CowN, the N(2)-fixation sustaining protein of Azorhizobium caulinodans, poses a mixed chemical problem. Its largely helical site sets aromatic rings and leucines beside a stretch of aspartates and glutamates, so an antibody must cover greasy surface without stranding charged groups away from water. None of these binders has been made or assayed, and every structure and outcome is a computed prediction.

Target: MRASPTPWLSRAEPYCQRESPMNLLTTTPAGDRYVTFNGIDFEGNMARVLAHLRRYIDDPRTGNAFWDRFKARLAAAESGGNAFQDKLLLLHSHVYYMGDLFEDQEDEAALADLRKLEEECF

Starting antibody Fv: VH: QVQLVESGGGVVQPGRSLRLSCAASGFTFSKNKMHWVRQAPGKGLEWVAVIFGSGSMKYSVDSVKGRFTISRDNSKNTLFLQMNSLRAEDTAVYYCAKGGSGSENPPAIDVWGQGTTVTVSS VL: QSVLTQPPSVSAAPGQKVTISCSGSSSSLGFSSFSWYQQLPGTAPKLLIYDDGSRPSGIPDRFSGSKSGTSTTLGITGLQTGDEADYYCGTFDFILKAIVFGGGTKLTVL

Predicted complex (target, then binder):
Amino acid sequence: MRASPTPWLSRAEPYCQRESPMNLLTTTPAGDRYVTFNGIDFEGNMARVLAHLRRYIDDPRTGNAFWDRFKARLAAAESGGNAFQDKLLLLHSHVYYMGDLFEDQEDEAALADLRKLEEECF
Amino acid sequence: QVQLVESGGGVVQPGRSLRLSCAASGFTFSKNKMHWVRQAPGKGLEWVAVIFGSGSMKYSVDSVKGRFTISRDNSKNTLFLQMNSLRAEDTAVYYCAKGGSGSENPPAIDVWGQGTTVTVSS
Amino acid sequence: QSVLTQPPSVSAAPGQKVTISCSGSSSSLGFSSFSWYQQLPGTAPKLLIYDDGSRPSGIPDRFSGSKSGTSTTLGITGLQTGDEADYYCGTFDFILKAIVFGGGTKLTVL
């Protein structure tokens, strides 16, 4: 397992009981280290929220320095050998700020997907 | 002029409940995060809870989870804190407070009410 | 007890400058922007400084704030006796999913 590239992301997640090792082992497609846990689609939930987020943070009218730093960290996570874990942790650390952004934009679909991500994957 | 007026404080025995209310005016209530912050006698500030503008997302300090529920009624511009199973350490002045607007970090707490006093004693 | 650490008190004479420090962590001030609050005796807190050192309307420019690493500093120049108050730093901690405050600093103007 590769170490997290960012020190501020190195803290252990206090909610480890959601990940059953036996369920992870029995549901993984070949070559995938992160599996569906109790039918939860981690990558789908993450992808939907990221798609919503990119619509705003890639637009110069709604982007800012905070989200530019997020994009740099996302690119670093995607280029590393531990992309799933690093992206999940990055999203977890930003859930409050994504909520603030989606509320400000009055984007109910984005908020629903964000709540689903938080409830199921964090 | 933003105004926040708290009510519902009082003296109660441990194990009892109280419901705090906060009447808001002078801003678009439904577009702003709202907070409860408390201050025990002679002590510093302790953040208690936040509710996002639509009510879609809520967070609270660990010491009140399961006992306190933040809620809002956007049709009446009113914020609530339902406090159950009250303890002596919940004794404090409780401030209703408005979060800052926008997607910029941080979520500052920009306007505070005068507070309502809750005393929990035998 | 406080996630953010502040000195319990500072003092200076009228007209002087004072700074108030606030130390946090990578998950708090190392991640989120900062805010500073003034609480005059017997009153509710009031926002003084937020974001990158911005001031709400009505806050004079002798109040300033900055952040470096995991710490923030409030600066007050031209001290006045009316500046005697408790001062709190604040931020968001993404591990706690909570707004956190420092323990407060009592400013005495002698």

Numbering is sequential along each chain, not by an antibody scheme. Binder residues are marked heavy-chain or light-chain, and unmarked residues belong to the target. Each step modifies the running best, initially the starting Fv.

## Step 1: heavy-chain G53V, S54M and S103W

Heavy-chain Gly53 grazes target Glu103, heavy-chain Ser54 hydrogen-bonds to it, and heavy-chain Ser103 brushes Asn64, Trp67 and Asp100. With G53V, S54M and S103W, the design is about as likely to bind, by the model, and the substitutions are dropped.

The valine and methionine lie against Glu103, while the tryptophan meets Thr62, Trp67 and Leu101. More contact need not mean better predicted binding.

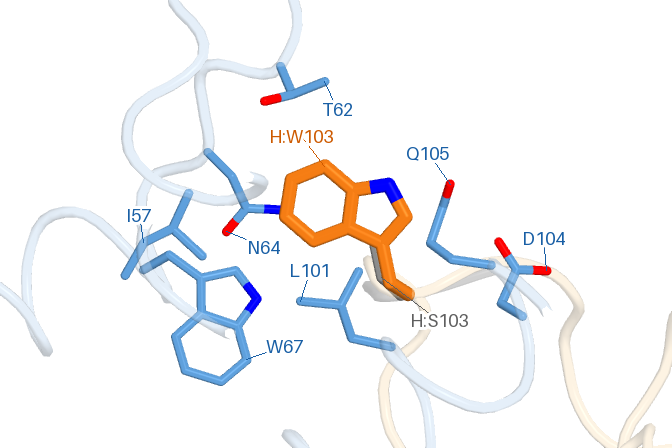
Heavy-chain S103W near target Thr62, Trp67 and Leu101, with the old side chain gray, the new one orange and target residues blue. Dashes in these pictures mark polar contacts in a single prediction; only those that persist from model to model count as bonds in the text.

## Step 2: light-chain F94L

Light-chain Phe94, in CDR-L3, rests against Trp8 and Ser93. F94L gives a poorer predicted binder and is discarded.

Leucine keeps Trp8 but trades Ser93 for Tyr97, and light-chain Lys97 loses its salt bridge to Glu118. A flat ring may seat this loop better than a branched side chain.

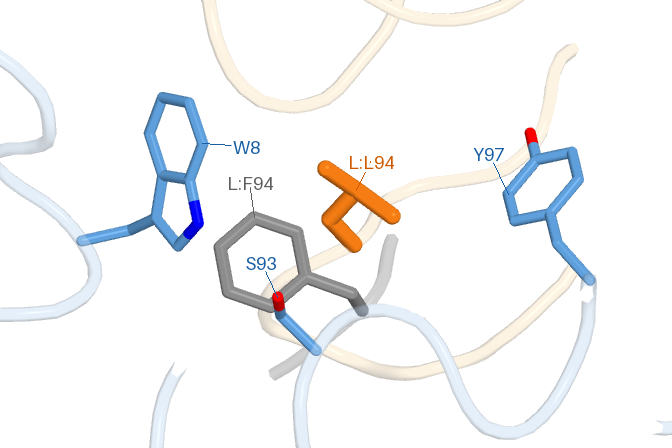
Light-chain F94L with target Trp8, Ser93 and Tyr97.

## Step 3: heavy-chain S103M

S103M alone replaces the CDR-H3 serine that skims Asn64, Trp67 and Asp100. By the model, the variant is less likely to bind, so serine stays.

Methionine finds no lasting partner, and the antibody shifts, bringing heavy-chain framework residues against Trp8. Size alone is a doubtful explanation, since the step 1 combination accommodates tryptophan.

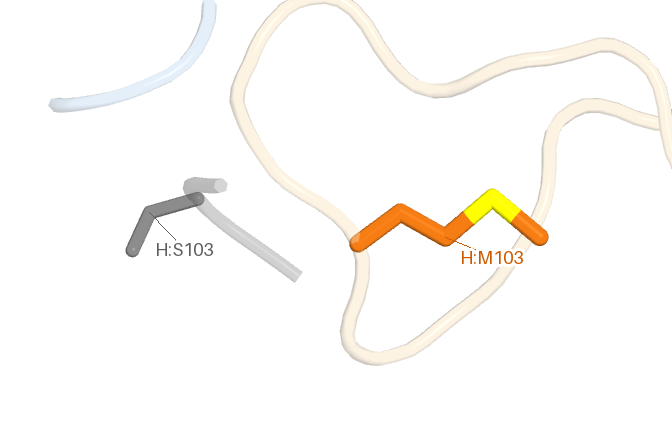
Heavy-chain S103M, with the old binder laid onto the new pose and no target residue close enough to draw.

## Step 4: heavy-chain K33L

Heavy-chain Lys33, in CDR-H1, touches Tyr96 and forms a salt bridge with Asp100. K33L leaves predicted binding essentially unchanged and is not kept.

Leucine still touches both residues, suggesting that the charge is dispensable. Salt bridges often barely repay the cost of stripping water from their partners.

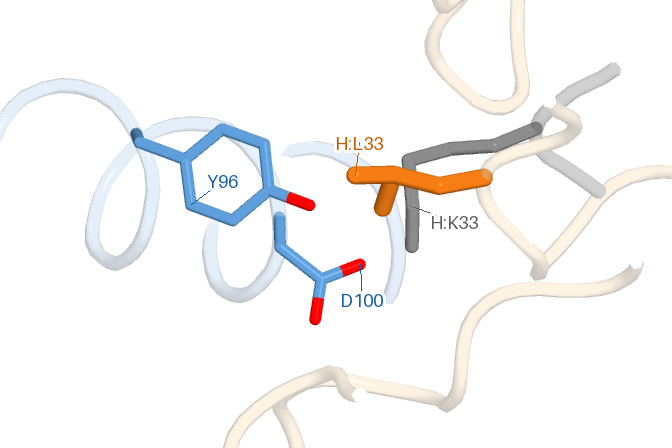
Heavy-chain K33L with target Tyr96 and Asp100.

## Step 5: heavy-chain S56R and E104P, light-chain D52N

Heavy-chain Ser56 hydrogen-bonds to Glu103, whereas heavy-chain Glu104 and light-chain Asp52 have no consistent target partner. Together, S56R, E104P and D52N make a better predicted binder, which becomes the running best.

The arginine pairs with Glu108 and lies along Leu111, the proline meets Phe66, and the asparagine remains unengaged. Heavy-chain Ser103 gains hydrogen bonds to Asn64 and Trp67. Proline may organize CDR-H3, and shedding negative charge may suit this acidic site, but no substitution can be credited alone.

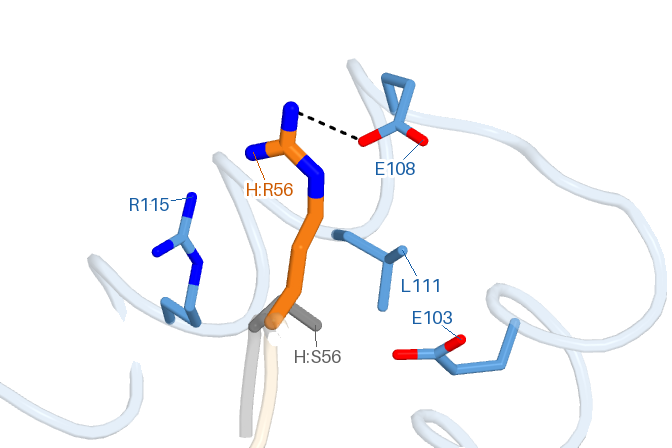
Heavy-chain S56R with target Glu103, Glu108, Leu111 and Arg115.

## Step 6: heavy-chain F52L and M57F, light-chain I95S

In CDR-H2, heavy-chain Phe52 covers Tyr96, Gly99, Asp100 and Glu103, and heavy-chain Met57 touches Gly99, Leu111 and Leu114. Light-chain Ile95 grazes His92. After F52L, M57F and I95S, the design is far less likely to bind, by the model, and is set aside.

The leucine misses Tyr96 and Asp100, the new phenylalanine exchanges Gly99 for Arg115, and the serine meets Trp8. Reduced coverage of the Tyr96 helix is one plausible cause.

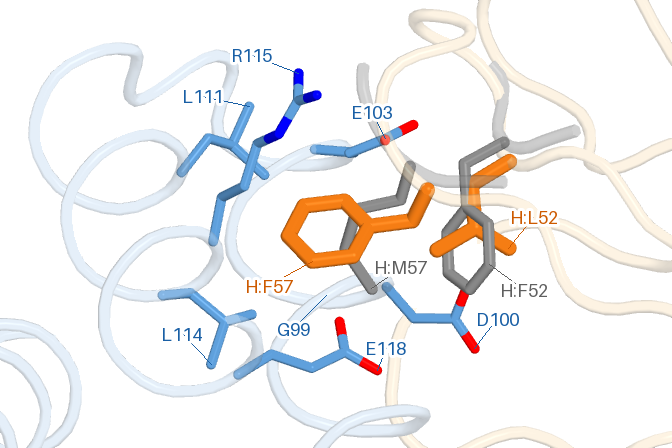
Heavy-chain M57F and F52L near target Gly99, Asp100, Glu103, Leu111 and Leu114.

## Step 7: heavy-chain K31H, light-chain S32M and S33V

Heavy-chain Lys31 forms a salt bridge with Glu106. Light-chain Ser32 hydrogen-bonds to Tyr97, which light-chain Ser33 only brushes. Combining K31H, S32M and S33V yields a poorer predicted binder, and the running best stands.

The salt bridge and hydrogen bond both disappear, with histidine and valine making only glancing contact and methionine nothing steady. These polar losses may contribute, though their effects cannot be separated.

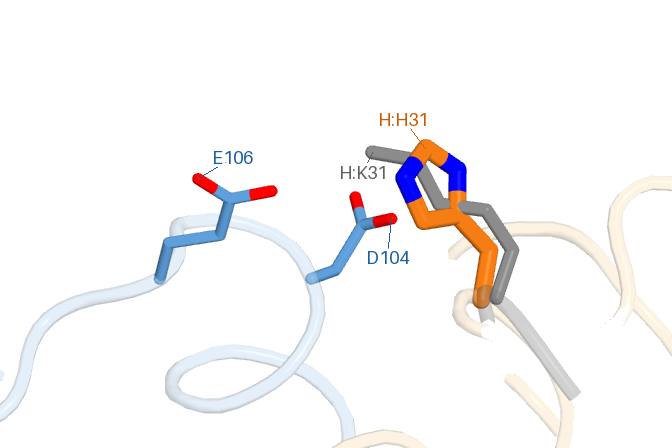
Heavy-chain K31H with target Asp104 and Glu106.

## Step 8: heavy-chain F52K

F52K puts a flexible, charged side chain where the ring spans Tyr96, Gly99, Asp100 and Glu103. The model makes this design less likely to bind, so phenylalanine remains.

Lysine forms a salt bridge with Asp100 and a hydrogen bond to the Tyr96 backbone. These apparently cannot replace a broad, rigid surface that is cheaper to bury.

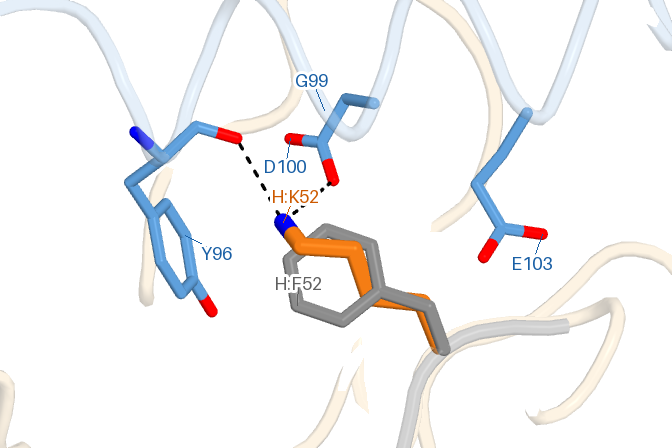
Heavy-chain F52K with target Tyr96, Gly99, Asp100 and Glu103.

## Step 9: light-chain F92Y

Light-chain Phe92, in CDR-L3, leans on Tyr96, and F92Y adds a hydroxyl. The result is a poorer predicted binder and is not carried forward.

The Tyr96 contact survives, but light-chain Phe94 loses hold of Leu89 and His92. Accommodating the hydroxyl may disturb the loop.

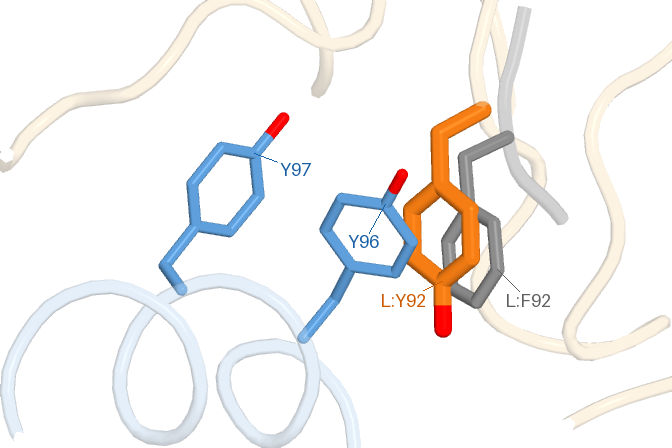
Light-chain F92Y with target Tyr96 and Tyr97.

## Step 10: heavy-chain F52H and S103I, light-chain F94T

Heavy-chain Phe52 covers the Tyr96 helix, heavy-chain Ser103 hydrogen-bonds to Asn64 and Trp67, and light-chain Phe94 touches Trp8, Leu89, His92 and Ser93. F52H, S103I and F94T produce a far poorer predicted binder, and all are discarded.

Histidine loses Gly99, isoleucine keeps the backbone bond to Asn64 but forfeits Trp67, and threonine retains only Ser93. The penalty probably reflects lost packing and hydrogen bonding together.

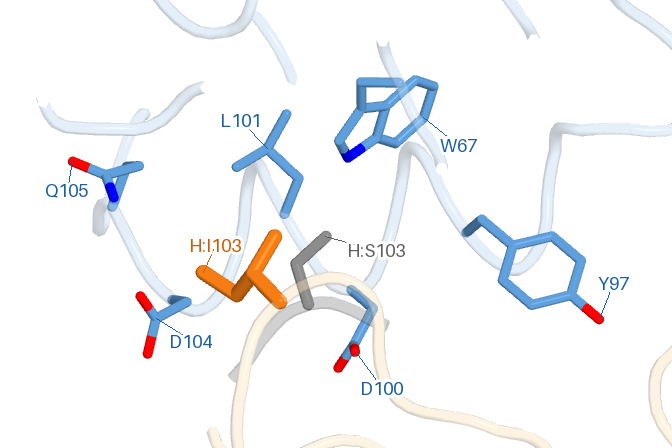
Heavy-chain S103I near target Trp67, Leu101 and Asp104.

## Step 11: light-chain F92W

F92W enlarges the ring that lies against Tyr96. This design is slightly more likely to bind, by the model, and becomes the running best.

Tryptophan has the same partner, so the contacts do not explain the gain. Its wider face may cover Tyr96 better without presenting the hydroxyl of step 9.

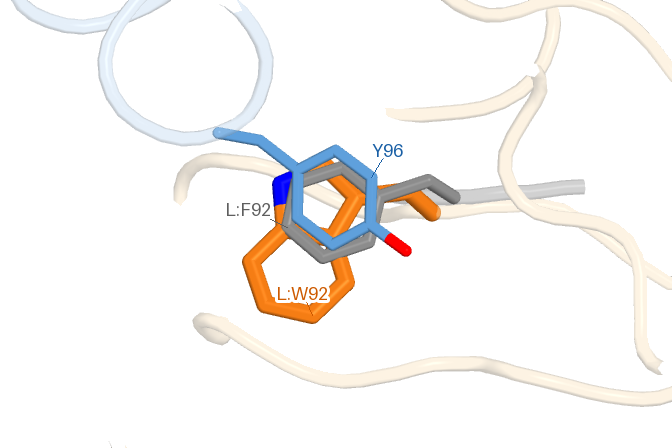
Light-chain F92W with target Tyr96.

## Step 12: heavy-chain F52L, S54L and P104M

F52L, S54L and P104M replace the ring over the Tyr96 helix, the serine bonded to Glu103 and the proline against Phe66. The variant is a poorer predicted binder and is dropped.

Heavy-chain Leu52 again misses Tyr96 and Asp100. Heavy-chain Leu54 touches Glu103 and Glu106 but lacks serine's side-chain hydrogen bond, while the methionine reaches Asn64 and Phe66. The new packing seems not to offset the losses.

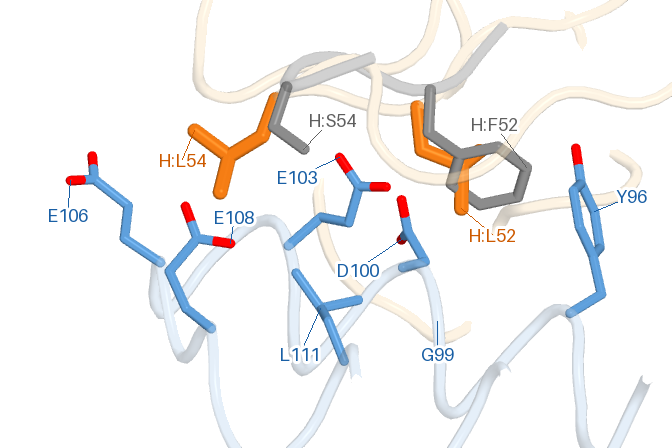
Heavy-chain F52L and S54L near target Tyr96, Asp100, Glu103 and Glu106.

## Step 13: light-chain F94Y

Light-chain Phe94 now contacts Leu89, His92 and Ser93, with a backbone hydrogen bond to His92. F94Y is an equally good predicted binder, or nearly so, and phenylalanine stays.

Tyrosine preserves all these interactions, suggesting that the ring matters and a hydroxyl is tolerated here.

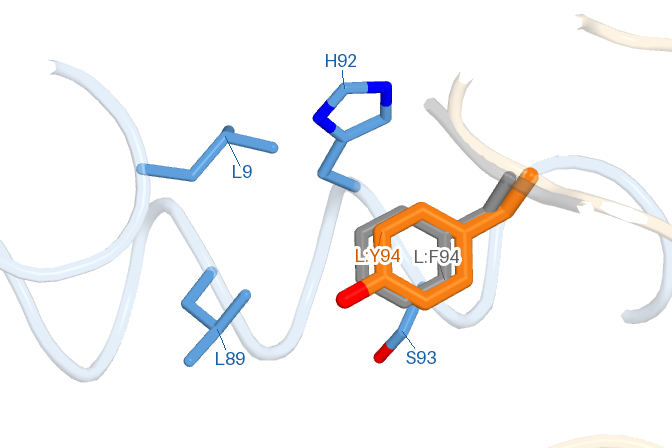
Light-chain F94Y with target Leu9, Leu89, His92 and Ser93.

## Step 14: heavy-chain P106G

Heavy-chain Pro106, in CDR-H3, has no persistent target contact. P106G gives a slightly better predicted binder and joins the running best.

The glycine backbone hydrogen-bonds to Asp100, while heavy-chain Pro104 and light-chain Ser33 gain interactions with Tyr97. Glycine supplies flexibility and an amide hydrogen that proline lacks, which probably lets the loop settle against the helix.

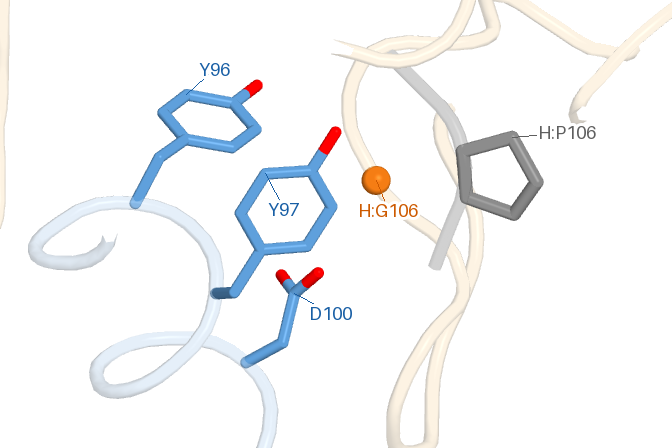
Heavy-chain P106G with target Tyr96, Tyr97 and Asp100.

## Step 15: light-chain F94L

F94L returns in the updated design, replacing the ring against Leu89, His92 and Ser93. By the model, the variant is less likely to bind, and it is rejected.

Leucine holds His92 and Ser93 but not Leu89. Together with steps 2 and 13, this points to a preference for an aromatic ring.

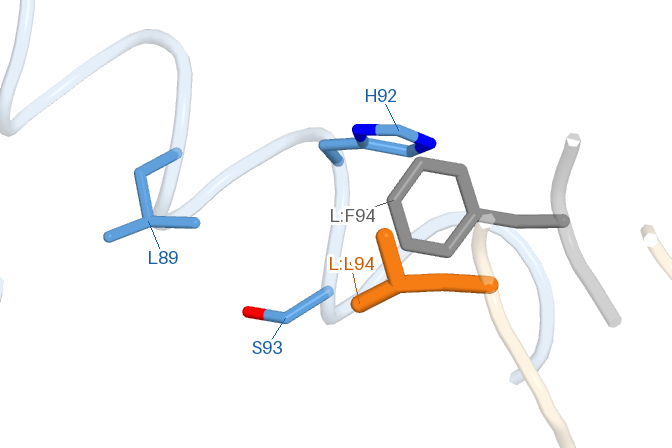
Light-chain F94L with target Leu89, His92 and Ser93.

## Step 16: heavy-chain R56S

R56S restores serine where arginine touches Leu111 and forms a salt bridge with Glu108. Predicted binding hardly changes, and the running best keeps arginine.

Serine hydrogen-bonds to Glu103 and, through its backbone, to Arg115, which may compensate. Arginine thus appears unnecessary here, hinting that the other substitutions contribute to the gain in step 5.

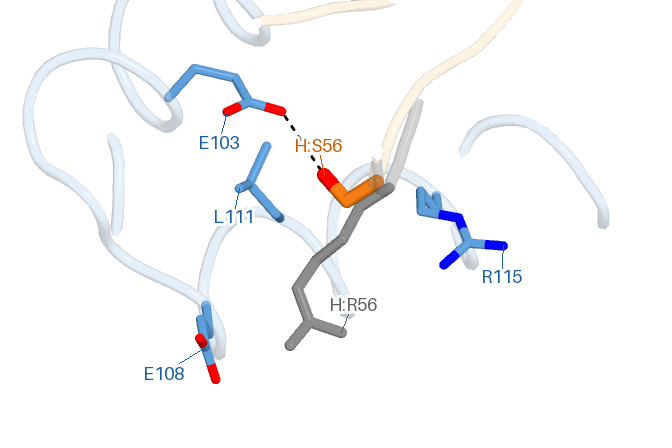
Heavy-chain R56S with target Glu103, Glu108, Leu111 and Arg115.

## What the predictions favor

The overall best carries heavy-chain S56R, E104P and P106G with light-chain D52N and F92W. It is a far better predicted binder than the start, and its interface is modelled with confidence.

Final design: VH: QVQLVESGGGVVQPGRSLRLSCAASGFTFSKNKMHWVRQAPGKGLEWVAVIFGSGRMKYSVDSVKGRFTISRDNSKNTLFLQMNSLRAEDTAVYYCAKGGSGSPNGPAIDVWGQGTTVTVSS VL: QSVLTQPPSVSAAPGQKVTISCSGSSSSLGFSSFSWYQQLPGTAPKLLIYDNGSRPSGIPDRFSGSKSGTSTTLGITGLQTGDEADYYCGTWDFILKAIVFGGGTKLTVL

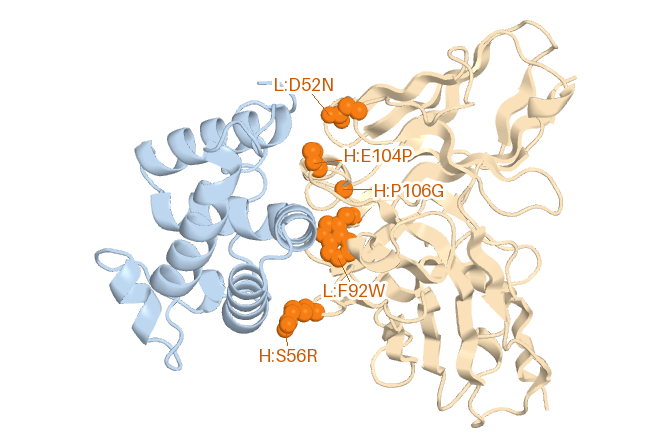
The final complex, with the target pale blue, the binder pale orange and side chains that differ from the start as orange spheres.

The predictions favor an interface carried by aromatic rings: heavy-chain Phe52 across the helix from Tyr96 to Glu103, light-chain Trp92 against Tyr96, and phenylalanine or tyrosine at light-chain position 94 beside Leu89, His92 and Ser93.

Around these rings, the favored design uses small hydrogen-bonding residues: heavy-chain Ser54 for Glu103, heavy-chain Ser103 for Asn64 and Trp67, and heavy-chain Gly106 for Asp100. Heavy-chain Pro104 meets Phe66 and Tyr97, though its benefit is never isolated. Less negative charge may help, but the salt bridges from heavy-chain positions 33 and 56 are individually replaceable.

The predictions argue against giving up the rings at heavy-chain position 52 or light-chain position 94, placing tyrosine at light-chain position 92, or placing methionine at heavy-chain position 103. Even on this acidic surface, they favor a well-seated ring over a salt bridge in its place.